Student: How does this antibody Fv sit on its target, a bacterial HicB family protein?

Target: MLEYKGYVGTVEPDEGAFIGRVVGLRDVITFEGETYREVEQAFRDSIDDYLAFCAERGEQPDRTFKGRIPLRLTPEVHRRAAARAEAEGLSLNQWIAKRIEAAVARP

Starting design: VH: EVQLVESGGGLVQPGGSLRLSCAASGFTISSPWMHWVRQAPGKGLEWVAKIKPNVRKTYYADSVKGRFTISADTSKNTAYLQMNSLRAEDTAVYYCSRSRAFLFSSFPFYWGQGTLVTVSS VL: DIQMTQSPSSLSASVGDRVTITCRASQDIGDWLAWYQQKPGKAPKLLIYSADKLQSGVPSRFSGSRSGTDFTLTISSLQPEDFATYYCQQDYDEPQSTFGQGTKVEIK

Predicted structure:
């Protein structure tokens, strides 16, 4: 977990490098680096550039974690996800959240 | 406050070499994509090369592969284009440009004013 | 590699006209397209990124849209300062990036 100017970032390995994202925002802020120190610096650089972008537009930077997203699935994926959720004794929302949590924690 | 200042252009003979510099200020060049884009007299834009220093990714247009090398020196906050085996068709204004650091896309949003390279005997 | 075919190569229009410029990609590139304006003797200026997003400081009369592999830059009411050459650029294929050939817009 990285923190800078009130933003929190997560980092994952990706094909010989590290890729990261600022969490809890609607706006997408990404960063990457080959070493952990480089990805830490990239995190700060991306935040600074995002803040400059917002200032140029006269817009308030996004700072809100909501945990709610609209989701659209194909009918086939929807049916398969619902069937898997039922088999695991979960609501569809709980099952999707569980799969997303596993996916974002993945090395 | 963001600035990109290209330098190193000039007159050079065919087969010669030249190194262009792009000095950056107001941001750190390690995170965004840095580009070289050229424009021959009276012609359109041609993308030449791009670099993302923090992941050491470099890409080149087919027209310059094996002859040109893009690099960055983060301690000097400067990108470079080493141009070898120059040809008359390399004559152009060379622009340095940068992307947003926080987006995956590499679209240049800020451009320098360019430096002229003339390759002729 | 991905070819960008831009049309028309030039056009003439009057102040106040609606102007439309098109780029066609040789394959599906999603929304990975940008539009630039270049005035004589000046560096290009980004107008639209990600197919339809307006860059900071660009007048709202400029807009972008996508239909499949066809991308359109629209100027809703042409102004005298819009005399320029316009370029599209794809950045879908990470190893390569390409510009369209350009469209020169002349004000009558």

Tutor: Every structure and binding outcome here is computed, not measured. Residues are numbered sequentially along the heavy (HC) and light (LC) chains. HC F102 lies among target I29, S46, D49, Y50 and F53, and its backbone hydrogen-bonds to target T30. The surrounding surface is acidic: HC R98 pairs with target D49, HC R100 with D49 and E56, and HC R56 with E34 and E38. LC L54 and S56 meet target R57.

Student: What does HC L103Y do?

Tutor: It ranks worse than the start. Leucine only grazes target V28 and T30. Tyrosine may be too bulky, but no reliable pose shows why.

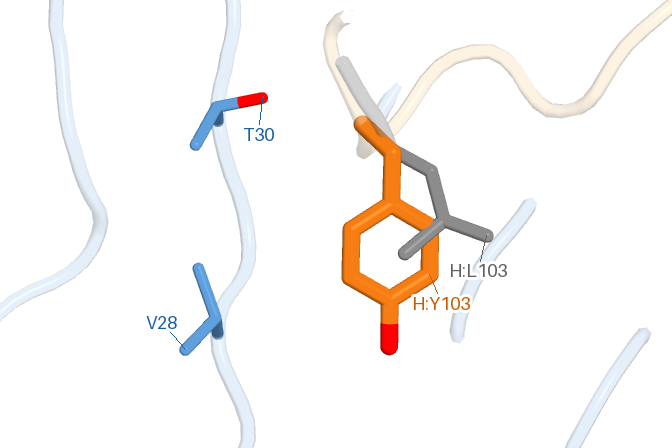
HC L103Y overlaid on the earlier pose near target V28 and T30, with the old side chain gray, the new orange and target residues blue. Dashes in these pictures mark polar contacts in a single prediction; the text follows the consensus of the predictions, so the two can differ.

Student: And HC F102P?

Tutor: Predicted affinity is far lower. The pose is uncertain, but proline lacks both the aromatic ring and a backbone NH, so packing and pairing with target T30 probably suffer.

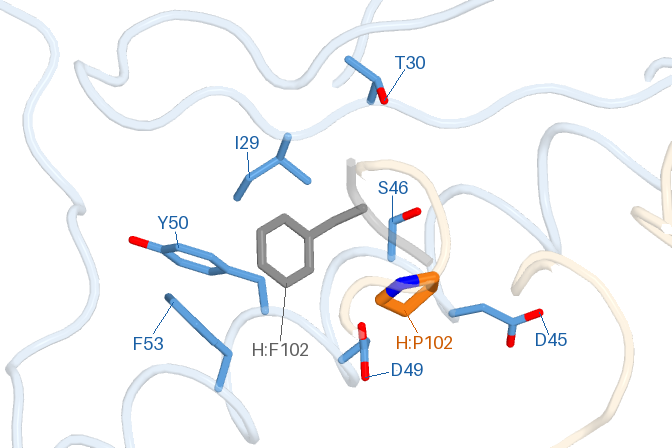
HC F102P overlaid on the earlier pose near target I29, T30, Y50 and F53.

Student: What about HC P32A?

Tutor: It comes out far behind in the prediction. Contacts don't explain this, since the proline has no lasting contact with the target. Its rigidity may shape the loop.

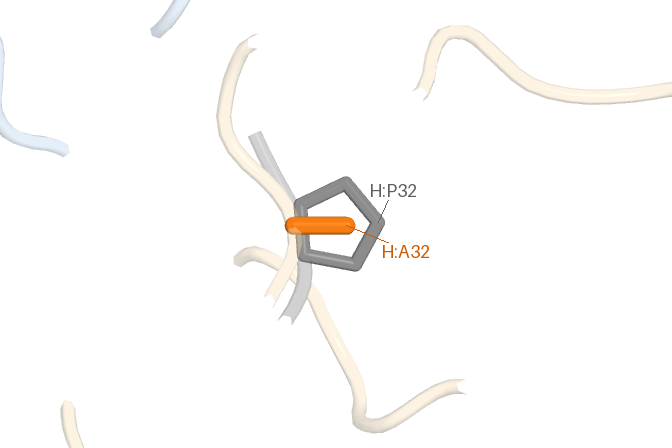
HC P32A overlaid on the earlier pose, with no target residue close enough to draw.

Student: How does HC R100S fare?

Tutor: It is predicted to destabilize the complex greatly. Arginine bridges target D49 and E56 and rests against F53. The design has no dependable pose, but short, neutral serine is unlikely to replace those contacts.

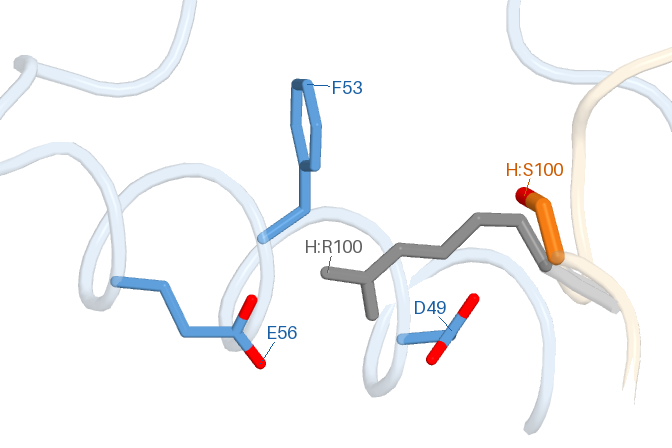
HC R100S overlaid on the earlier pose near target D49, F53 and E56.

Student: And HC S30R?

Tutor: This ranks better and becomes the running best. Serine's hydrogen bond to target D45 gives way to a salt bridge, and arginine also lies against target Q41. Both charge and reach seem to suit this helix.

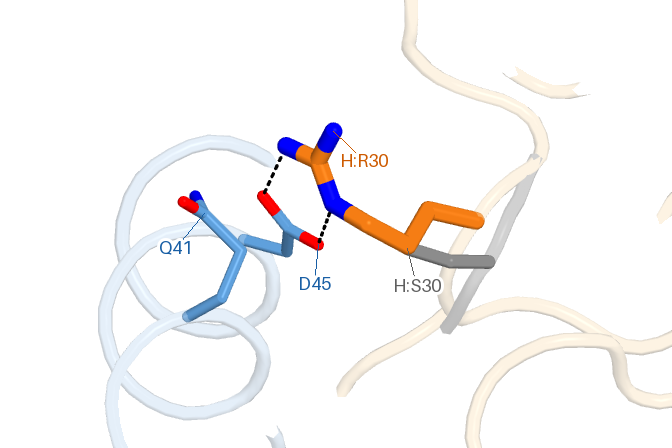
HC S30R with target Q41 and D45.

Student: What happens on adding HC S31R?

Tutor: Predicted affinity is far lower than for the running best. Serine sits against target D45 and hydrogen-bonds to it. Arginine cannot be placed reliably, and may be too large despite its complementary charge.

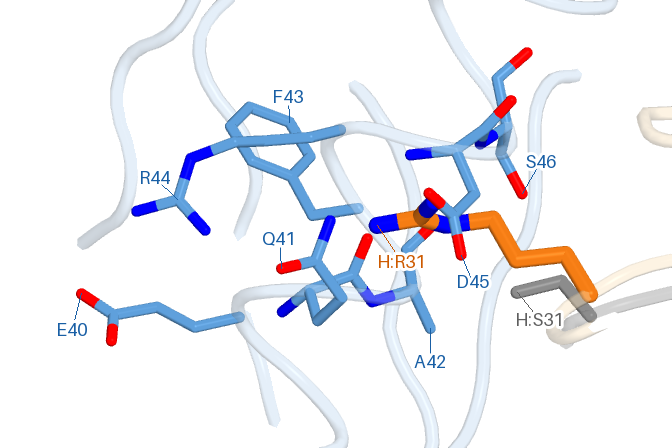
HC S31R overlaid on the earlier pose near target Q41, A42 and D45.

Student: How about HC F102L+F109I?

Tutor: The pair is computed to be very unfavorable, with no clear pose. It removes the ring nestled among target I29, Y50 and F53, and another that skims target E56. The first loss looks costlier, but neither mutation is isolated.

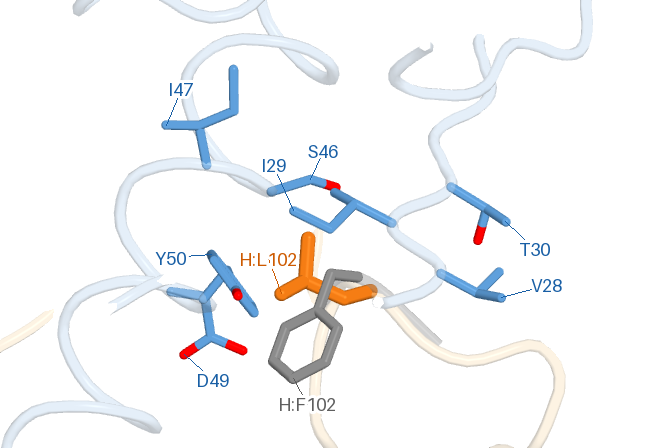
HC F102L overlaid on the earlier pose near target I29, S46, D49 and Y50.

Student: And HC S31N+F102Y?

Tutor: That design ranks far worse, and its geometry is uncertain. Both side chains grow, so crowding beside target D45 or around target Y50 could be responsible.

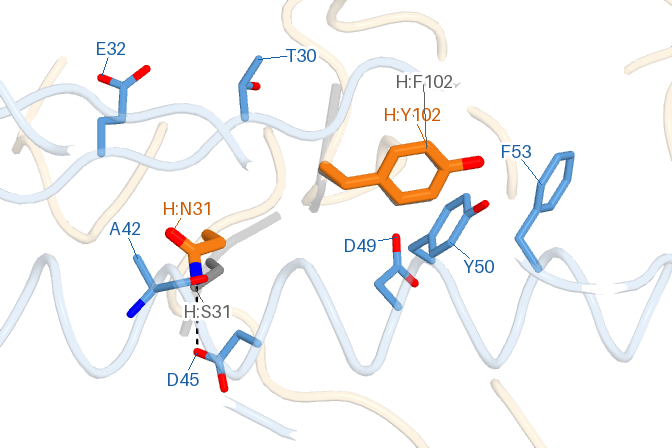
HC S31N+F102Y with target D45, D49, Y50 and F53.

Student: What does HC V55D+R100N give?

Tutor: Much lower predicted affinity, without a trustworthy pose. An acid replaces the valine lying along target E32, G33 and E34, and the charge that pairs with target D49 and E56 disappears. Either could hurt.

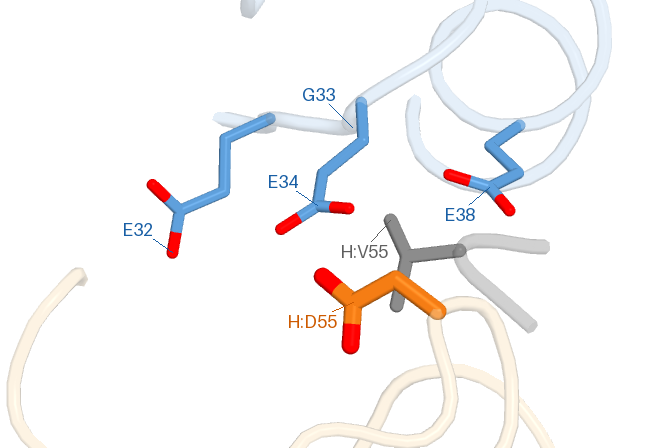
HC V55D with target E32, G33, E34 and E38.

Student: And HC R100M+F102Q?

Tutor: It falls far behind in the prediction. The new contacts are unresolved, but methionine cannot form arginine's salt bridges, and polar glutamine is probably a poor substitute for the ring beside target Y50.

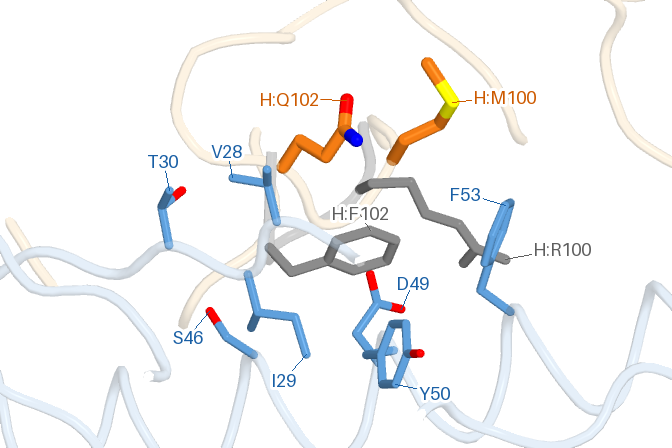
HC R100M+F102Q overlaid on the earlier pose near target I29, D49, Y50 and F53.

Student: What about HC A101K?

Tutor: It is predicted to destabilize the complex severely. Alanine fits against target D49, and its backbone hydrogen-bonds to target S46 and D49. Lysine has no convincing placement, plausibly for lack of room.

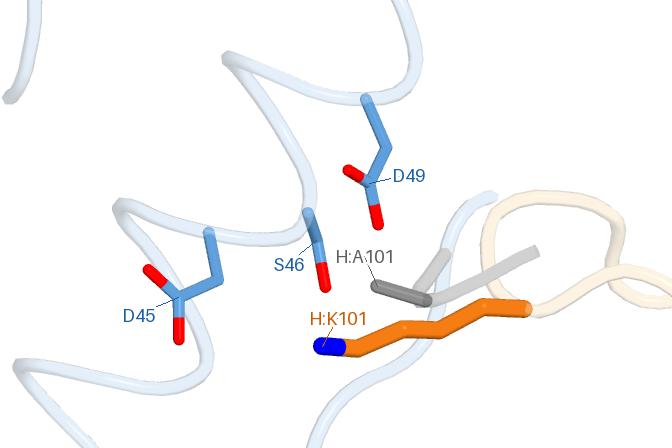
HC A101K with target D45, S46 and D49.

Student: How does HC V55E do?

Tutor: It ranks worse. Glutamate still touches target E32 and G33, but loses valine's contact with E34 and brings a negative charge near E32. Repulsion is a likely cause, consistent with the design containing HC V55D.

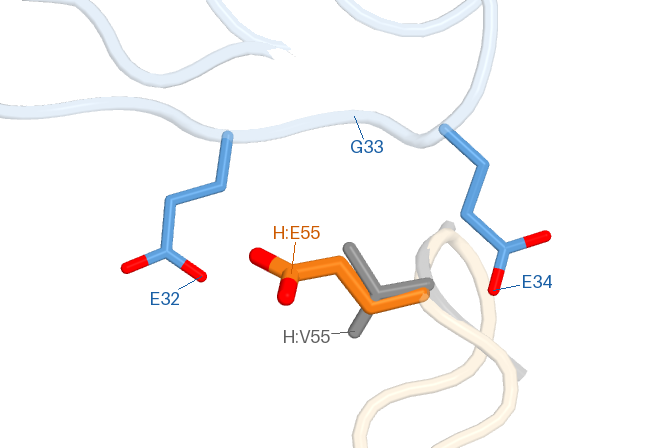
HC V55E with target E32, G33 and E34.

Student: And HC F104R?

Tutor: Predicted affinity is far higher, so it joins HC S30R in the running best. Phenylalanine contacts target I19 and T30, while arginine keeps only T30, so contacts don't explain the gain. Longer-range attraction to the acidic target may contribute.

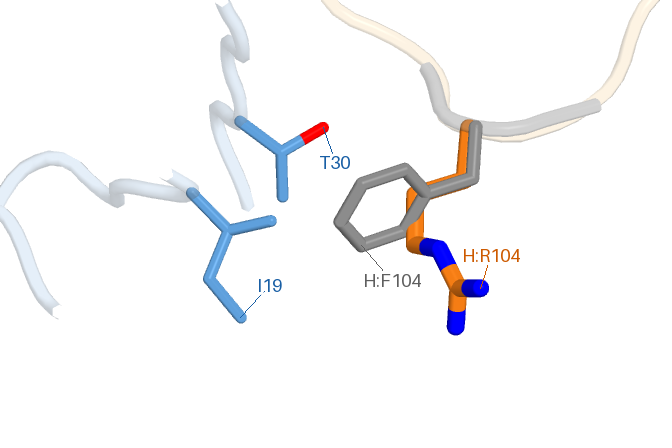
HC F104R with target I19 and T30.

Student: What does HC L103G do?

Tutor: It is computed to be strongly unfavorable. Leucine merely brushes target T30, and glycine gains a backbone hydrogen bond there. However, HC F102 loses its hydrogen bonds to T30, HC R104 loses its contact with it, and LC E94 comes near the like-charged target E32. Glycine's flexibility may let the loop rearrange.

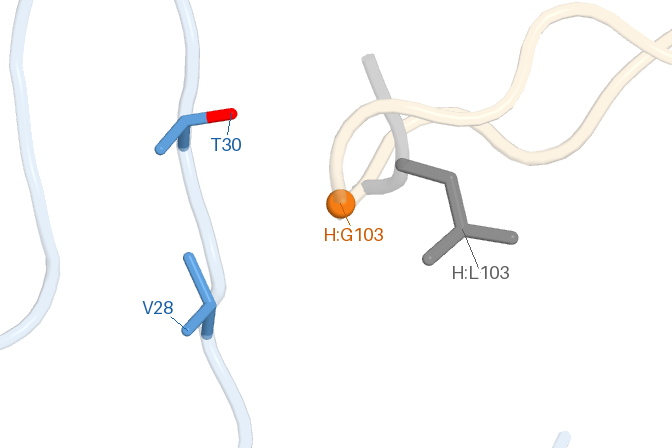
HC L103G with target V28 and T30.

Student: And HC T28P + LC Q55G?

Tutor: This comes out ahead in the prediction, and both are carried forward. Proline grazes target D45 as threonine does. Glycine keeps glutamine's faint contact with target R57, but not with F53. Elsewhere, HC F109 and LC Y49 now press against target F53, LC S56 hydrogen-bonds to target E56's side chain instead of its backbone, and HC R104 stops packing against target T30. Glycine may make room for the rings, or proline may stiffen its loop, but neither can be credited alone.

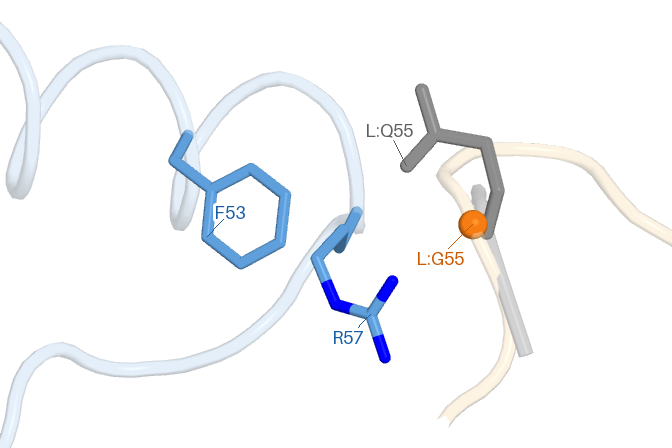
LC Q55G with target F53 and R57.

Student: What about HC S31P+V55A?

Tutor: It ranks far worse than the running best. Proline still touches target D45 but lacks serine's hydrogen bond, and alanine keeps target E32 while losing G33. HC R30 also leaves target Q41. A new salt bridge from HC K57 to target E32 apparently cannot compensate.

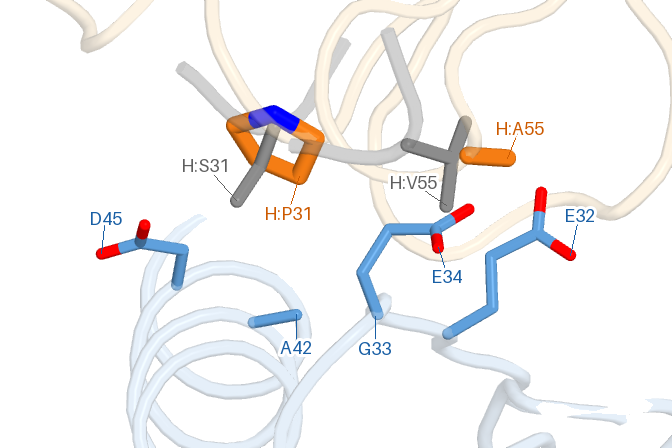
HC S31P+V55A with target E32, G33 and D45.

Student: Which design is best overall?

Tutor: HC T28P+S30R+F104R + LC Q55G, whose predicted affinity is far higher than the start's and whose interface is confidently modelled.

Final design: VH: EVQLVESGGGLVQPGGSLRLSCAASGFPIRSPWMHWVRQAPGKGLEWVAKIKPNVRKTYYADSVKGRFTISADTSKNTAYLQMNSLRAEDTAVYYCSRSRAFLRSSFPFYWGQGTLVTVSS VL: DIQMTQSPSSLSASVGDRVTITCRASQDIGDWLAWYQQKPGKAPKLLIYSADKLGSGVPSRFSGSRSGTDFTLTISSLQPEDFATYYCQQDYDEPQSTFGQGTKVEIK

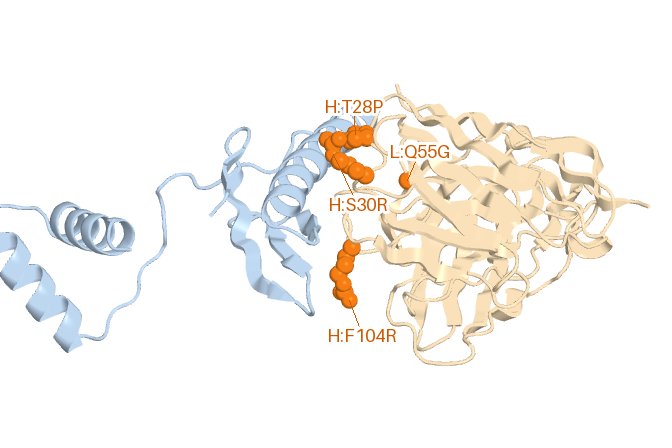
The whole final complex, with the target pale blue, the binder pale orange and side chains that differ from the start as orange spheres.

Student: So what does this target want from a binder?

Tutor: The predictions favor an aromatic anchor surrounded by positive charge. HC F102 fills the site among target I29, Y50 and F53 while pairing its backbone with T30. HC R30, K52, R56, R98 and R100 meet the target's acids, and arginine is preferred to phenylalanine at HC 104, though it forms no salt bridge. HC F109 and LC Y49 add packing around target F53 when HC P28 and LC G55 are present together.

They also favor keeping small residues where the target helix comes close, namely HC S31 with its hydrogen bond and HC A101, along with HC V55 against the target strand. HC P32 and L103 are best retained despite little direct contact, perhaps for loop shape. They disfavor replacing HC F102 or R100, putting an acid at HC 55, and placing long side chains at HC 31 or 101, even positively charged ones.